# Reshaping a minibinder against a DUF721 protein

Our target is a DUF721 domain-containing protein from the Patescibacteria group, and the sequence here may be just one domain of it.

Target sequence: MSLEPIRRFLPRAIQTAGIAEQVTAARVLFEAKQSLVRLWGEEKAAYVEMVSFAEGTLKIASRAGAALQELKMQTVRFQNDVNRVLGGKVVKKILLVNK

Starting binder, 67 residues: SVEENLRKTRKIADALIHAIEELEKEAKKSDGEEAEEIRREIEILRIVLAKVLKKAAKQAKELAENQ

The site is mostly helical, taking in the target's Phe9 and a stretch from Ile19 to Glu31 that mixes greasy and polar side chains, with Val51 on a strand. None of these binders has been made or assayed, so every structure and outcome we discuss is a prediction.

Each mutant is built on the working design, the best so far, and compared with it. We begin with a binder that has no reliable placement on the target.

## Facing the helical site

Ala19Ile with Glu41Ala, one mutation in each of the binder's first two helices, weakens the modelled interaction. The pair adds greasy bulk and removes a negative charge, but the binder remains unsettled, so we have no trustworthy contacts to explain the loss.

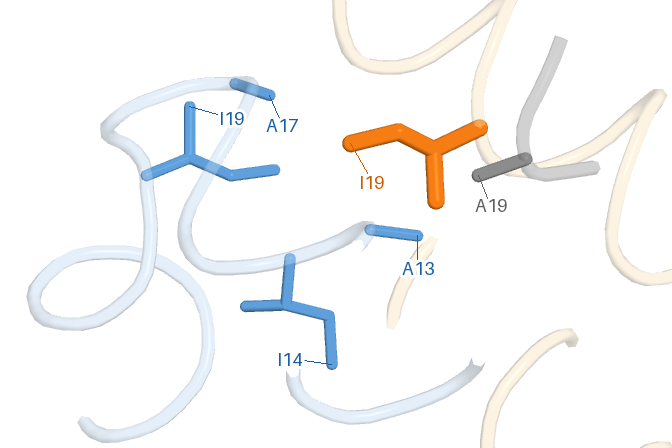
Ala19Ile near the target's Ile14 and Ile19, with the old side chain gray, the new one orange and target residues blue. Dashes in these pictures mark polar contacts in a single prediction; only those that persist from model to model count as bonds in the text.

Glu41Gly alone also makes the modelled interaction weaker. There is still no dependable pose, though losing a charge and putting flexible glycine into a helix are both possible costs.

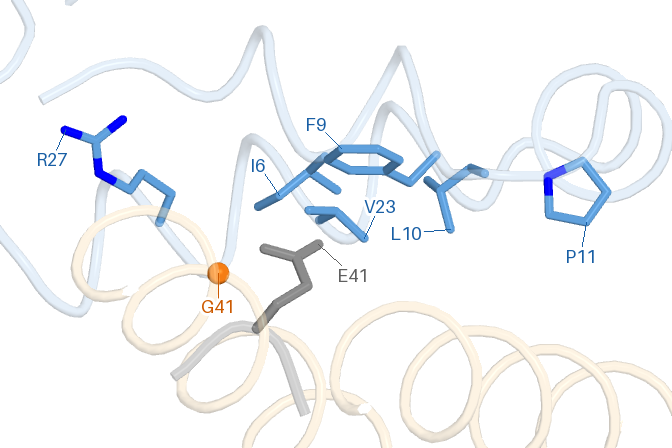
Glu41Gly with the target's Phe9, Val23 and Arg27.

With Leu45Lys, in the second helix, the predicted interaction weakens. A charge replaces a hydrophobic side chain, but without a settled pose we cannot say what it meets.

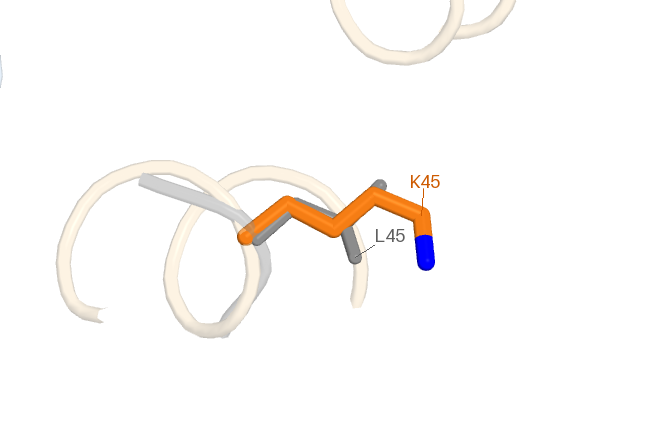
Leu45Lys, with the old binder overlaid on the new pose and no target residue near enough to draw.

Glu41Val with Glu43Tyr gives a weaker modelled interaction. Trading two acids on the second helix for larger nonpolar surfaces still leaves the placement uncertain.

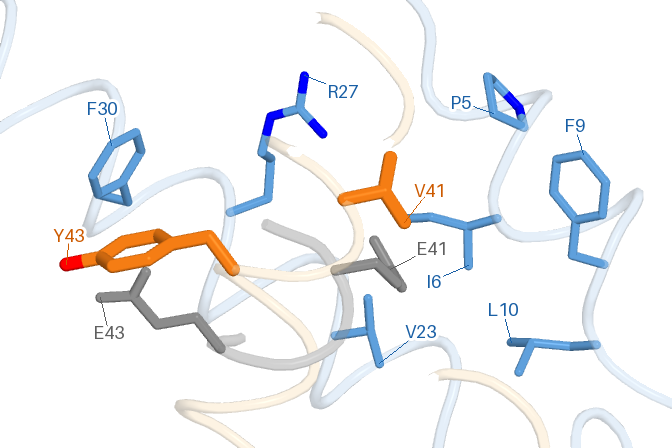
Glu41Val and Glu43Tyr with the target's Val23, Arg27 and Phe30.

Glu41Gly with Leu45Asn weakens the predicted interaction too, again without a reliable pose. Every mutant lacking Glu41 has lost ground, which suggests the acid is useful, although only glycine is tried alone.

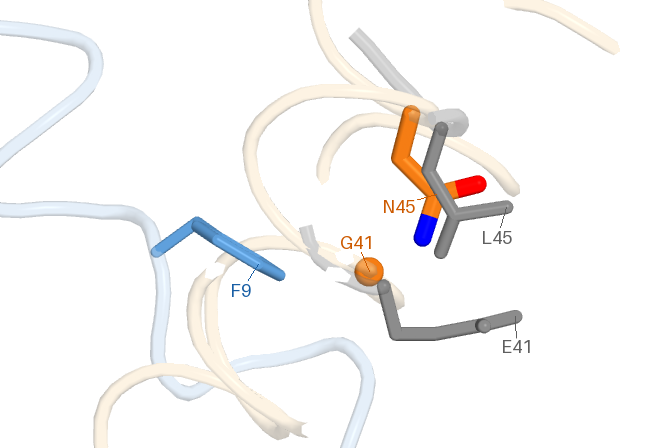
Glu41Gly and Leu45Asn near the target's Phe9, with the old binder overlaid on the new pose.

Leu16Met, in the first helix, leaves the modelled interaction weaker. Methionine is hydrophobic like leucine, but longer and more flexible, and the binder still does not settle.

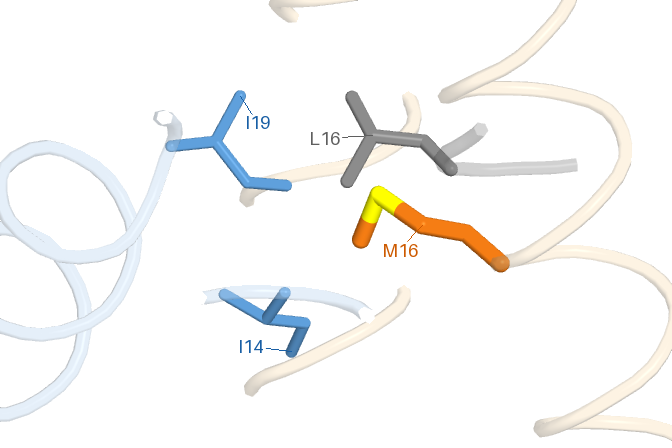
Leu16Met beside the target's Ile14 and Ile19.

Leu16Val makes the modelled interaction far stronger. We now have a credible pose, with the binder's Val16 resting against the target's Ile14. Perhaps a shorter hydrophobic side chain lets the helices approach more closely in this background. This mutant becomes the working design.

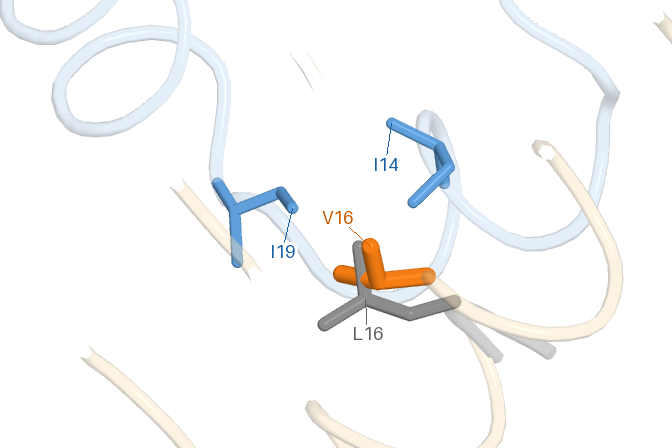
Leu16Val beside the target's Ile14 and Ile19.

## Around the target's Phe30 and the binder's loop

Glu37Pro with Arg40Ser, both in the second helix, leaves the modelled interaction about the same. Pro37 picks up the target's Leu3, where glutamate had no lasting partner. Ser40 keeps arginine's contact with the target's Phe30 and removes a positive charge near its Arg27, but gives up the salt bridge to its Glu31. The binder's Val48 also loses the target's Gln22. Gains and losses may cancel, and we keep neither mutation.

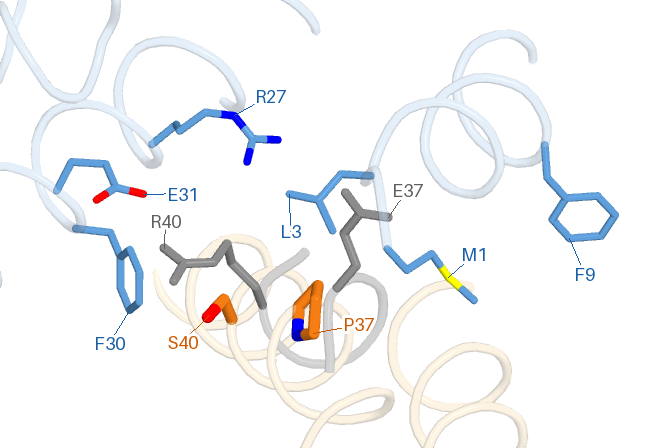
Glu37Pro and Arg40Ser with the target's Leu3, Arg27, Phe30 and Glu31.

Glu43Asn with Leu45Met makes no real difference to the predicted interaction. Asn43 lies against the target's Phe30 as glutamate did, so that contact apparently needs no charge. Met45 packs against the target's Val23, which leucine only grazed, while the binder's Val48 again loses the target's Gln22. We set the pair aside.

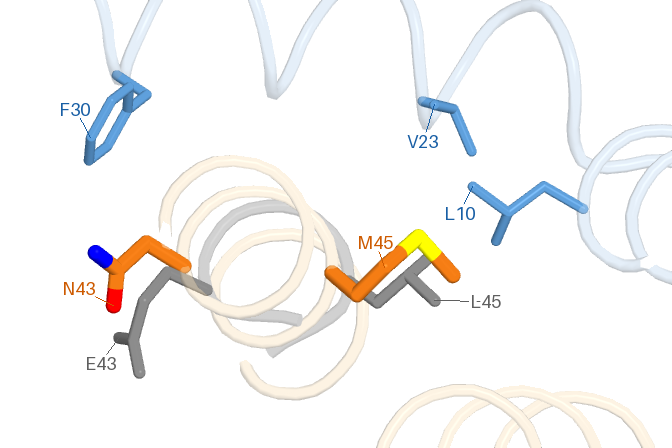
Glu43Asn and Leu45Met with the target's Val23 and Phe30.

Ser30Ala leaves the modelled interaction essentially unchanged. Neither side chain at this binder loop position stays in touch with the target, so serine remains.

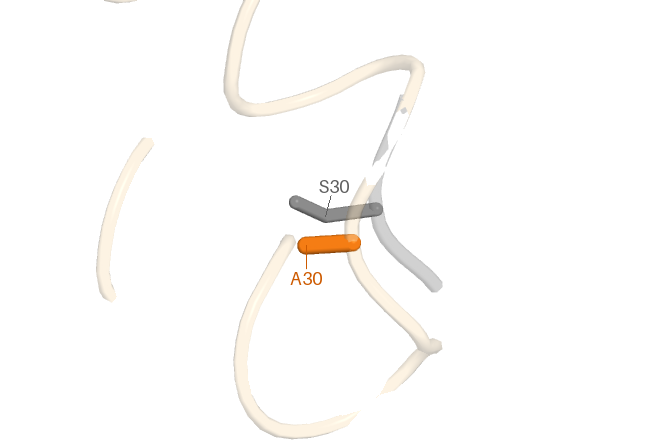
Ser30Ala, with no target residue near enough to draw.

With Arg40Lys and Val48Ala, the modelled interaction gets stronger. Lys40 preserves both the packing on the target's Phe30 and the salt bridge to its Glu31, without arginine's close approach to the like-charged Arg27. Further along the second helix, Ala48 keeps the target's Gln22 but lets go of Val23, and the binder's Ile12 now reaches Gln22 too. Less repulsion and a closer fit are both plausible, and we cannot divide the credit. Both mutations enter the working design.

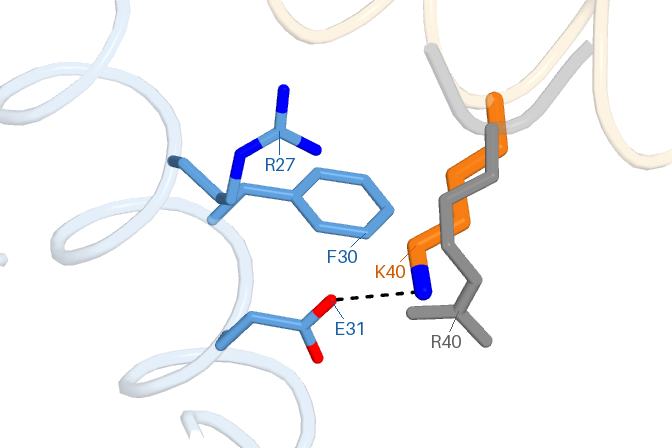
Arg40Lys with the target's Arg27, Phe30 and Glu31.

## From the target's Phe9 to its Gln22

Val16Leu with Lys28Ala, both in the first helix, holds the predicted interaction roughly level. In the current pose, valine and leucine both pack against the target's Ile19, while binder position 28 has no steady partner either way. So valine's earlier advantage seems to depend on the surrounding sequence, and is no simple rule about size. We stay with Val16 and Lys28.

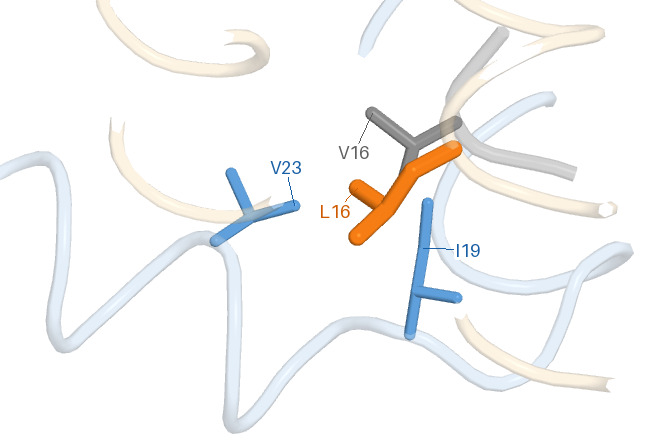
Val16Leu beside the target's Ile19 and Val23.

Ala19Gln, Ile47Met and Val52Asn together make the modelled interaction far weaker. Gln19 brushes the target's Leu10, where alanine had no partner. On the second helix, Met47 covers the target's Ala26 and Phe30 as isoleucine did, and Asn52, like valine, only skims its Gln22.

The larger changes are elsewhere. Although the binder's Ala48 regains the target's Val23, its Ile12 loses the target's Gln22, and its Lys51 loses a hydrogen bond to the backbone of the target's Val51. Replacing two branched hydrophobic residues may disturb how the helix sits, but no single mutation can be blamed. We discard all three.

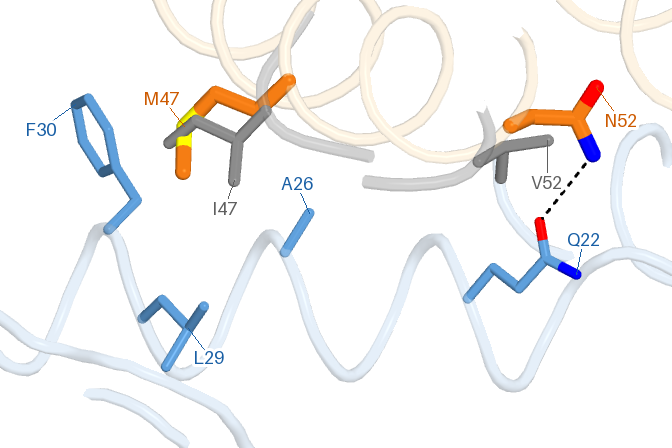
Ile47Met and Val52Asn with the target's Gln22, Ala26 and Phe30.

Ala19Gln with Lys25Arg and Ile38Leu leaves the modelled interaction about where it was. The pose shifts, and Gln19 lightly touches the target's Arg12 and Thr16. Binder position 25 stays out of contact, while Leu38, in the second helix, loses isoleucine's hold on the target's Phe9. We keep none of these, but glutamine's being tolerated here points suspicion for the previous loss toward binder positions 47 and 52.

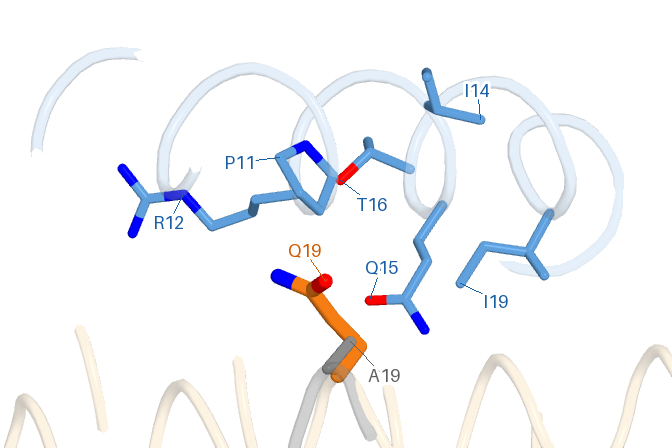
Ala19Gln with the target's Arg12, Thr16 and Ile19.

Leu23Trp, in the first helix, barely moves the predicted interaction. The large ring keeps leucine's contact with the target's Leu10 and reaches Ile6 as well. Extra contact does not automatically bring a benefit, and leucine stays.

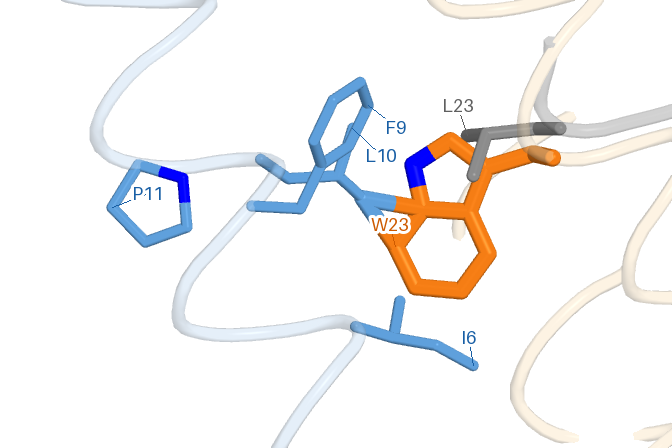
Leu23Trp with the target's Ile6, Phe9 and Leu10.

For Leu23Ile, the modelled interaction is again much the same. Isoleucine also meets the target's Leu10, and the binder's Glu26 gains contact with the target's Phe9. This position seems to accept several hydrophobic shapes, and we retain leucine.

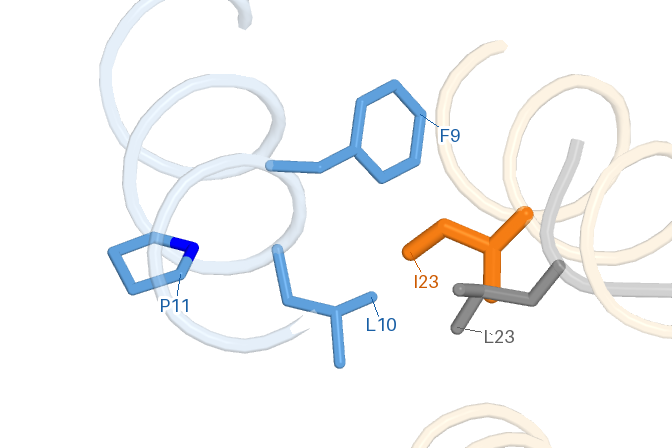
Leu23Ile with the target's Phe9 and Leu10.

Ala19Gln, Glu22Ser and Leu45His together strengthen the modelled interaction. The pose shifts, though Gln19, like alanine, has no steady partner. Ser22 now sits against the target's Phe9, which glutamate did not hold. His45 packs on the target's Val23, which leucine barely reached, and the binder's Val52 settles onto the target's Gln22.

A small, uncharged serine may fit beside an aromatic ring better than an acid does, and histidine offers a flat packing surface. Yet Met45 also reached the target's Val23 without a net gain, so that contact alone is an unconvincing explanation. The credit belongs to the set, and all three join the working design.

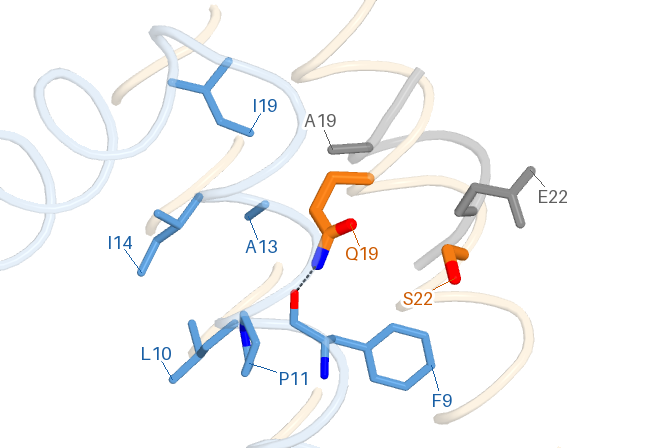
Ala19Gln and Glu22Ser with the target's Phe9, Leu10 and Ile19.

Lys11Ser leaves the predicted interaction effectively unchanged. Neither residue at this first-helix position holds on to the target. Elsewhere, the binder's Gln19 meets the target's Ile19 and its Lys51 meets the target's Leu29, with no clear benefit. Lysine stays.

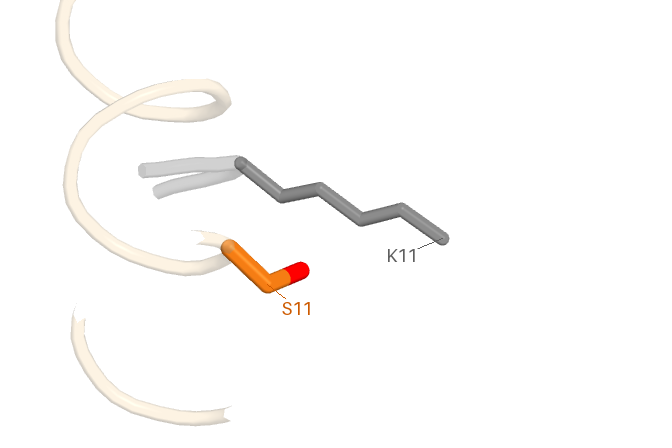
Lys11Ser, with no target residue near enough to draw.

## The interface as a whole

The best design carries Leu16Val, Ala19Gln, Glu22Ser, Arg40Lys, Leu45His and Val48Ala. Its modelled interaction is far stronger than at the start, and its interface is predicted with confidence.

Final sequence: SVEENLRKTRKIADAVIHQIESLEKEAKKSDGEEAEEIRKEIEIHRIALAKVLKKAAKQAKELAENQ

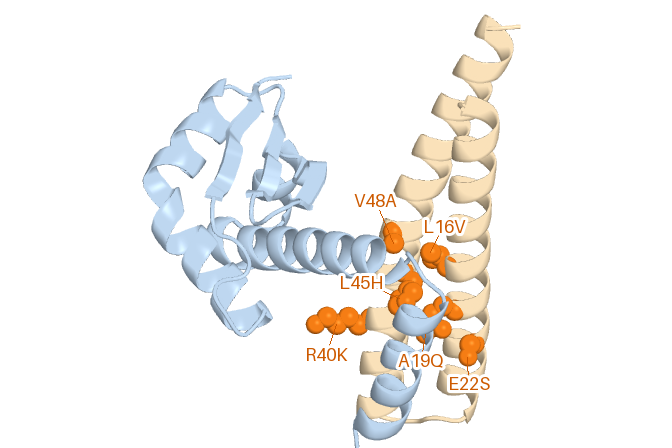
The final complex, with the target pale blue, the binder pale orange and side chains that differ from the start as orange spheres.

So what does this target want? The predictions favor a hydrophobic core on the binder's second helix, with Ile44 and Ile47 covering the target's Ala26 and Phe30, and Glu43 also leaning on Phe30. Beside it, the binder's His45 lays a ring on the target's Val23, small Ala48 meets Gln22 and Val23, and hydrophobic Val52 meets Gln22.

From the first helix, they favor hydrophobic Ile12 against the target's Gln22, a branched hydrophobic residue at position 16 against its Ile19, and small Ser22 with Glu26 against its Phe9. Several of these contacts are never varied alone, so they are features of a favored design more than proven requirements.

Around that packing, the predictions favor matched polar partners: the binder's Lys40 with the target's Glu31, Glu41 with the target's Arg27, and Lys51 with the backbone of the target's Val51. They argue against removing the binder's Glu41 and, at least in the starting background, against methionine at 16 or lysine at 45. More tentatively, they discourage crowding the target's Arg27 with positive charge, or replacing the binder's Ile47 and Val52 together with methionine and asparagine. Added bulk at binder position 23, or changes at positions 11 and 30 away from the interface, bring no predicted gain.